Side-chain changes in a minibinder against an HI0074 family protein

A surface that mixes charged and nonpolar groups poses a problem of compensation: a binder can cover the nonpolar parts, but any charge it strips of water needs a new partner. The site considered here, on an HI0074 family nucleotidyltransferase substrate binding protein from Prevotellaceae, was such a surface. It was largely helical, with arginines, lysines and glutamates surrounding a tyrosine and a leucine. The binder was a 69-residue minibinder that approached it with two helices. All structures and binding outcomes described here were computed, and none was measured.

Target sequence: MTNDSVEPRWHQRLATFRKALARLGEVVELHRTRPLTALEKDGMVQRFEYTQELAWKVLKNYLEYQGEIRLGGSRDTIRQAFAMGIIANTDPWFDMLESRNETSHVYDEDTEEDVIDKIMVTFYPILCELQQSLTDLENKD

Starting binder sequence: QSIENLINQVKLLFEDFEEALKNLIEAASDEGSDEESQRRAIRFYLILAVFNLESIVEVLQEIKEKAEQ

Each trial made one change in the parent sequence, meaning the best binder up to that point, and was compared with it. A change was carried forward only where stated.

1. E58Y, in the binder's second helix, weakened predicted binding. Glu58 had formed salt bridges with the target's Lys19 and Arg23, whereas the tyrosine only grazed Lys19. A neutral ring probably could not replace a carboxylate lying between two positive side chains.

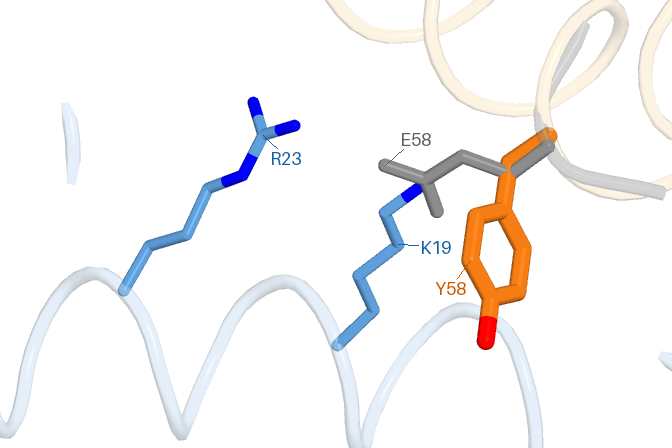
E58Y is shown with the target's Lys19 and Arg23, the old side chain in gray, the new one in orange and target residues in blue. The close-ups each come from a single predicted structure, whose polar contacts are dashed; the discussion ignores those that don't recur across predictions.

2. Q1K, at the binder's N-terminus, left the ranking essentially unchanged. The glutamine had scarcely reached the target's Glu7, while the lysine lay against it and formed a salt bridge. An ion pair between a chain end and a target loop may be too mobile and exposed to add much.

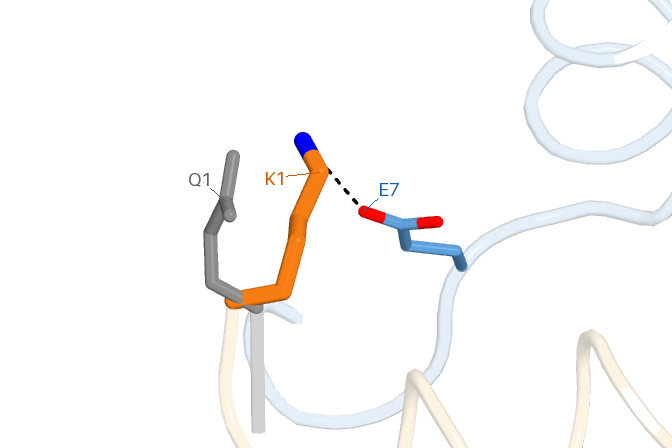
Q1K is shown with the target's Glu7.

3. L12V, in the first helix, was predicted to be tolerated, without clear gain. Like the leucine, valine rested against the target's Arg9, Gln12 and Arg13, and the binder's Gln9 gained contact with Gln12. The smaller aliphatic group was apparently enough to cover the hydrocarbon portions of these polar side chains.

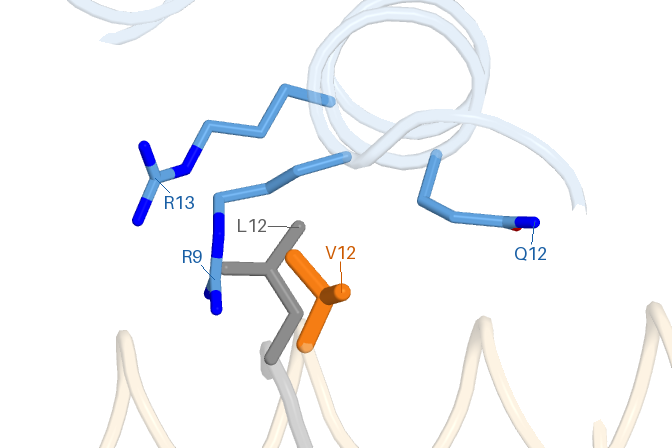
L12V is shown with the target's Arg9, Gln12 and Arg13.

4. F51V, in the second helix, made the design far less likely to bind, by the model. Phe51 had nestled among the target's Thr16, Lys19, Ala20, Arg23, Tyr50 and Leu54, and with valine no reliable pose was obtained. Since valine is also nonpolar, the size and shape of the ring seem to have mattered in filling this hollow.

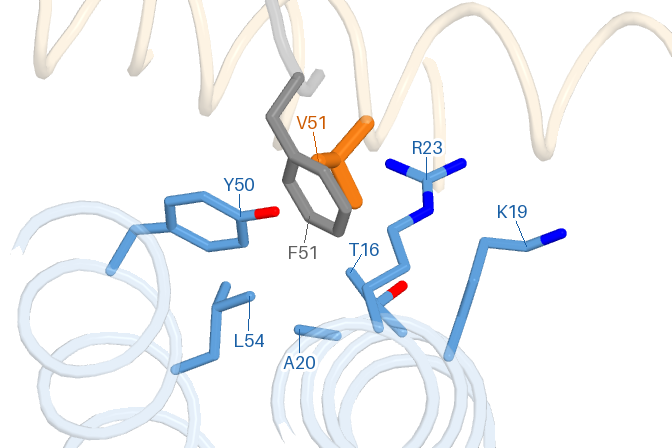
F51V is shown with the target's Thr16, Lys19, Ala20, Arg23, Tyr50 and Leu54.

5. N5Q, early in the first helix, was disfavored by the calculation. Asn5 had lain against the target's Glu7 and hydrogen-bonded to the backbone of Ser5 and Glu7. Glutamine retained a hydrogen bond only to Glu7, and the binder's Arg40 lost contact with the target's Tyr107. The extra methylene may have carried the amide beyond its best position on the target's N-terminal loop.

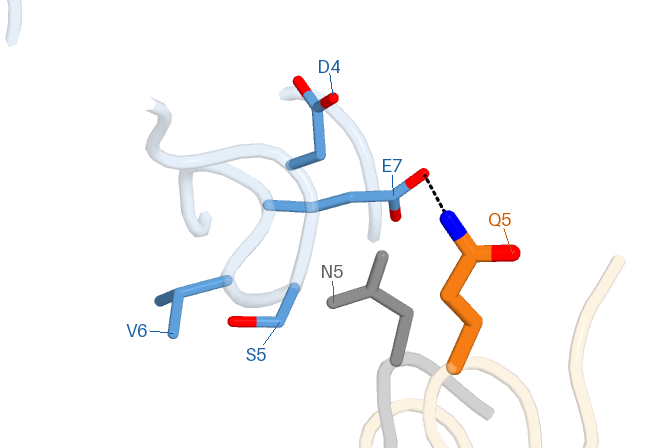
N5Q is shown with the target's Asp4, Ser5, Val6 and Glu7.

6. E19K, further along the first helix, ranked lower than the parent sequence. Glu19 had paired with the target's Lys57, despite lying near the like-charged Glu53. Lysine gave up that salt bridge and came close to the target's positive Arg13, so the reversal probably exchanged a net attraction for a repulsion.

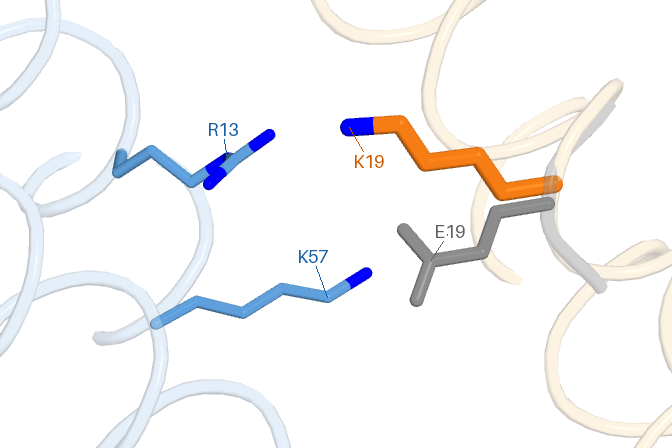
E19K is shown with the target's Arg13 and Lys57.

7. L48M, in the second helix, made no appreciable difference to predicted binding. Leu48 had only brushed the target's Tyr50, while methionine settled against both Tyr50 and Glu53. The added contact may have been offset by the cost of ordering a flexible side chain.

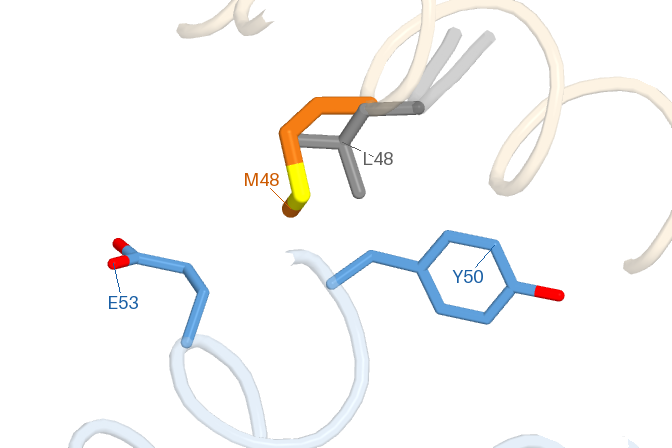
L48M is shown with the target's Tyr50 and Glu53.

8. L12F was predicted to be damaging. The ring kept the leucine's contacts with the target's Arg9 and Gln12 but not with Arg13. Nearby, the binder's Asn5 no longer rested on Glu7, nor its Leu13 on Thr16, although its Arg40 gained a hydrogen bond to the backbone of the target's Thr103. As valine had been tolerated here, the likely difficulty was bulk that disturbed the seating of the first helix.

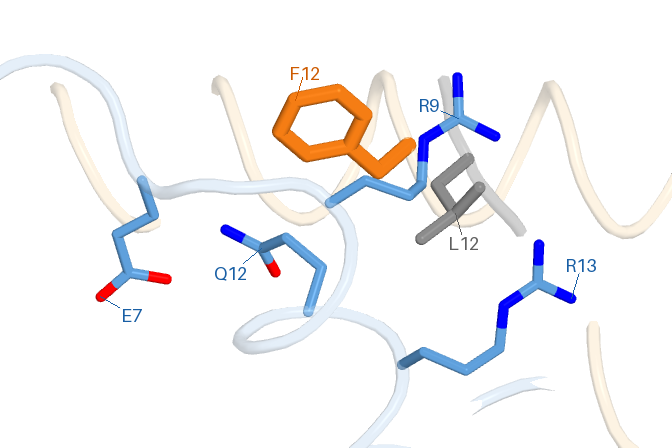
L12F is shown with the target's Glu7, Arg9, Gln12 and Arg13.

9. E4I, near the start of the first helix, ranked about level with the parent sequence. Glutamate had made glancing contact with the target's Val6, and isoleucine did no more with Ser5, suggesting a peripheral position. The binder's Arg40 again lost contact with Tyr107, so that loss alone was unlikely to explain the outcome of N5Q.

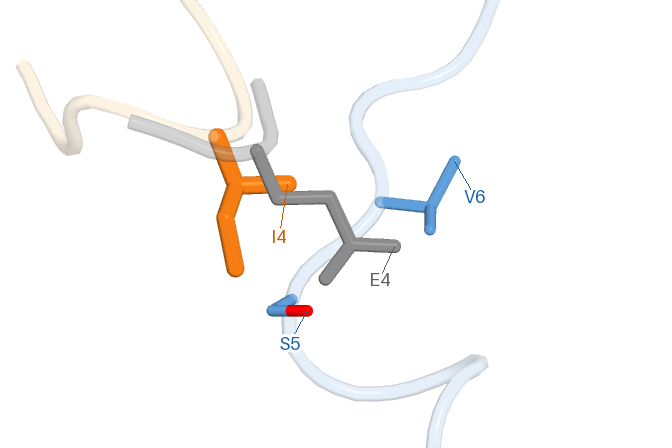
E4I is shown with the target's Ser5 and Val6.

10. S2T, in the binder's N-terminal loop, was neutral in the calculation. Neither serine nor threonine made a lasting contact with the target, and the added methyl group presumably had nothing to act upon.

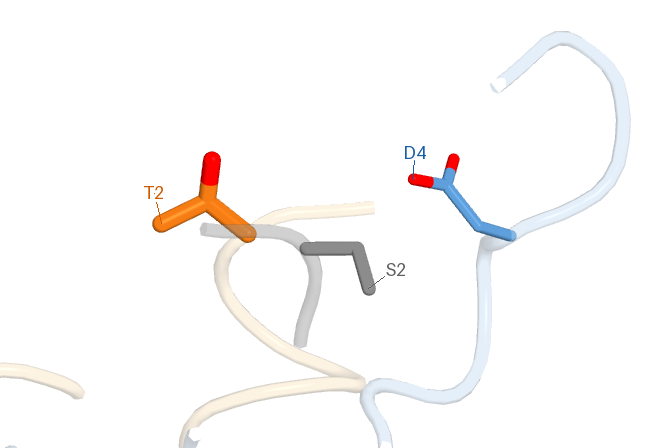
S2T is shown with the target's Asp4.

11. With E19R, predicted binding was weaker. The salt bridge from Glu19 to the target's Lys57 disappeared, and the arginine found no stable partner on the target. Both basic replacements had now fared worse, and their shared loss of this ion pair was the simplest explanation.

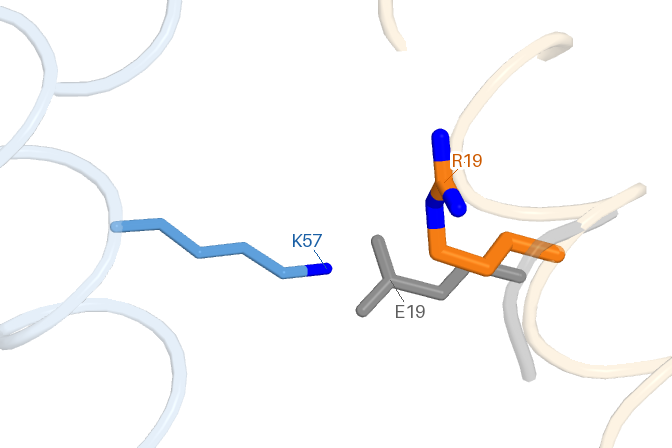
E19R is shown with the target's Lys57.

12. N8S, in the first helix, was tolerated by the model but brought no advantage. Asparagine had just reached the target's Val6 and Gln12; serine lay against Val6 and hydrogen-bonded to Gln12. The binder's Asn5 meanwhile lost its packing against Glu7, so the local gains and losses may have cancelled.

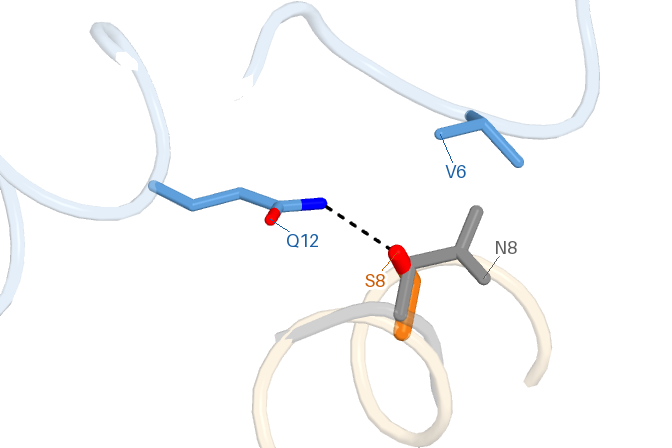
N8S is shown with the target's Val6 and Gln12.

13. F51D was strongly disfavored by the calculation. As with valine, no credible pose remained once the ring was removed from the hollow around the target's Ala20, Tyr50 and Leu54. The target's Lys19 and Arg23 might have seemed suitable partners for aspartate, but a short, charged side chain probably left the nonpolar surface unfilled and was costly to bury.

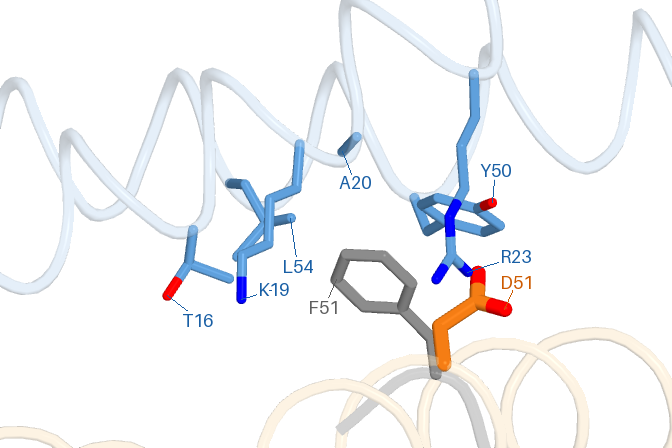
F51D, with the variant laid onto the parent's pose, is shown with the target's Thr16, Lys19, Ala20, Arg23, Tyr50 and Leu54.

14. D16Q, in the first helix, ranked far lower than the parent sequence. Asp16 had formed salt bridges with the target's Arg13 and Lys57, and the glutamine variant could not be placed on the target with confidence. Loss of the charge was the likely cause, although glutamine is also longer and this trial did not separate the two effects.

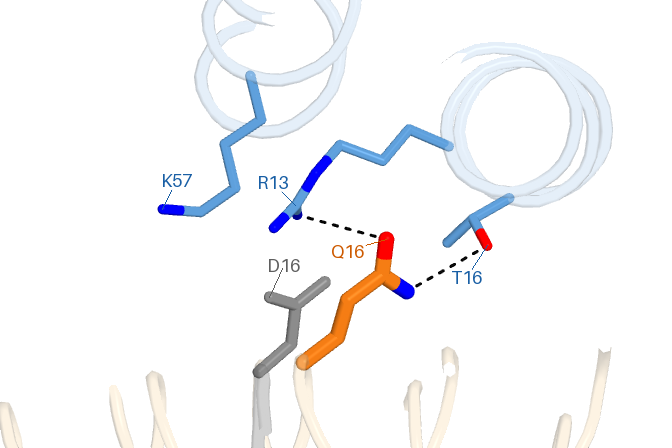
D16Q is shown with the target's Arg13, Thr16 and Lys57.

15. L48F strengthened predicted binding and was carried forward into the parent sequence. Where leucine had hardly reached the target's Tyr50, phenylalanine lay against Tyr50, Glu53, Leu54 and Lys57. The binder's Arg40 also gained a salt bridge with the target's Glu49, and its Ser55 came against Lys19. Since methionine had been neutral here, the benefit probably came from a broad, rigid ring that extended the nonpolar contact beside the binder's Phe51.

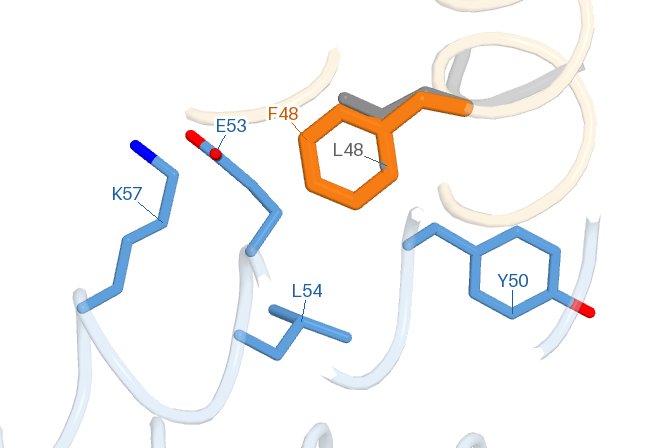
L48F is shown with the target's Tyr50, Glu53, Leu54 and Lys57.

16. R40I, in the second helix, made the new parent sequence less likely to bind, by the model. Isoleucine rested on the target's Ser104, and the binder's Arg43 took over the salt bridge with Glu49. Further along the helix, Phe44 lost contact with the target's Tyr50, and both Phe51 and Ser55 with Lys19. Because Glu49 still had a partner, a looser fit of the helix may explain the result better than the lost ion pair.

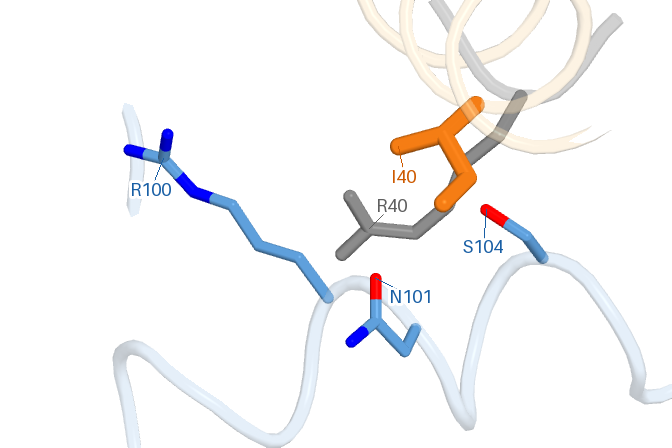
R40I, with the old binder laid onto the new pose, is shown with the target's Arg100, Asn101 and Ser104.

17. S55V, also in the second helix, was predicted to be advantageous and joined L48F in the parent sequence. Both side chains contacted the target's Lys19, but valine offered a more nonpolar surface to its hydrocarbon stem, and the binder's Glu62 gained a salt bridge to the same lysine. These gains appear to have outweighed the loss of the salt bridge from Arg40 to the target's Glu49 and of the contact from Phe51 to Lys19.

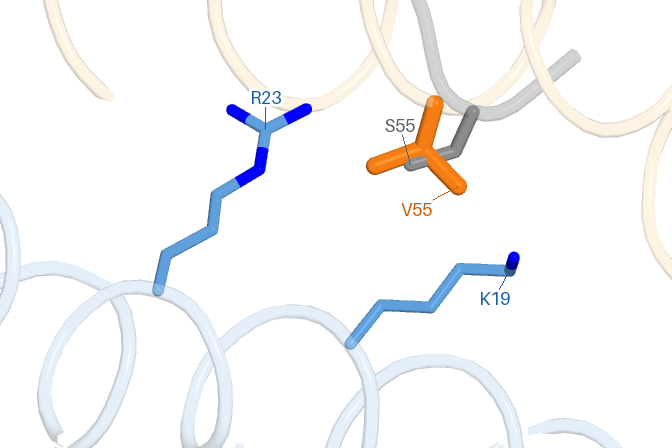
S55V is shown with the target's Lys19 and Arg23.

18. A20V, in the binder's first helix, ranked lower. Neither side chain made steady contact with the target, yet the pose shifted. The binder's Leu12 gained a backbone hydrogen bond and Asp16 a salt bridge, both to the target's Arg9, while Leu13 met Gln12. The binder's Asn5, Gln9 and Leu12 lost contacts with the target's Glu7, Thr16 and Arg13, respectively. Direct contacts did not explain the shift; the branched side chain may have altered packing within the binder.

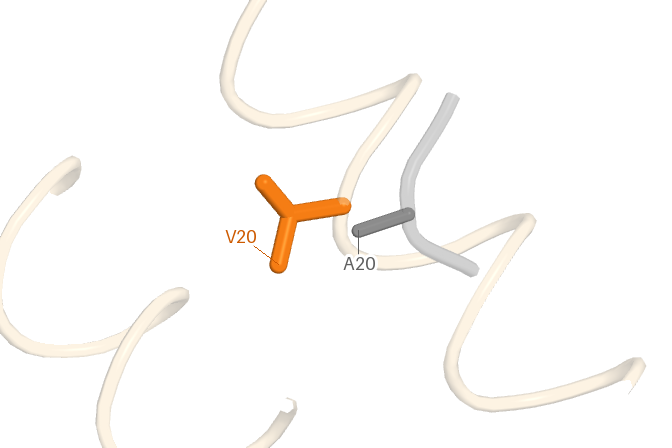
A20V is shown, with no target residue close enough to be drawn.

The best design carried L48F+S55V. It ranked far higher than the starting binder, and its interface was predicted with confidence.

Final binder sequence: QSIENLINQVKLLFEDFEEALKNLIEAASDEGSDEESQRRAIRFYLIFAVFNLEVIVEVLQEIKEKAEQ

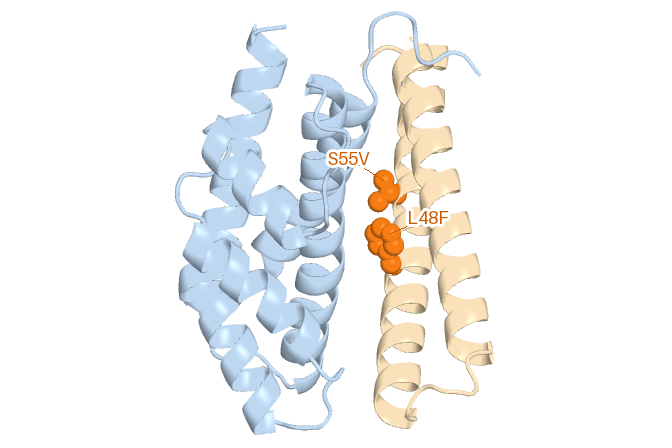
The final complex is shown with the target in pale blue, the binder in pale orange and the side chains that differ from the start as orange spheres.

The predictions favored a binder with an aromatic center and an acidic rim. On the second helix, Phe51 filled the hollow formed by the target's Thr16, Ala20, Arg23, Tyr50 and Leu54, Phe48 covered the adjoining surface out to Lys57, and a small nonpolar Val55 suited the stem of Lys19. Around them, acidic binder residues met basic target residues: Asp16 with Arg13, Glu19 with Lys57, and Glu58 with Lys19 and Arg23. Asp16 was the most sensitive of these in the changes tried. The binder's Glu15, Glu54 and Glu62 also formed salt bridges, and Leu13, Phe44 and Ile47 added packing, but none of these was varied.

Elsewhere on the binder, the calculations preferred a modest aliphatic side chain at position 12, asparagine over glutamine at 5, arginine over isoleucine at 40 and alanine over valine at 20, while the changes at 1, 2, 4 and 8 mattered little. They argued against replacing the ring at 51 with a small or charged group, removing or reversing the tested acidic charges, and adding aromatic bulk at 12.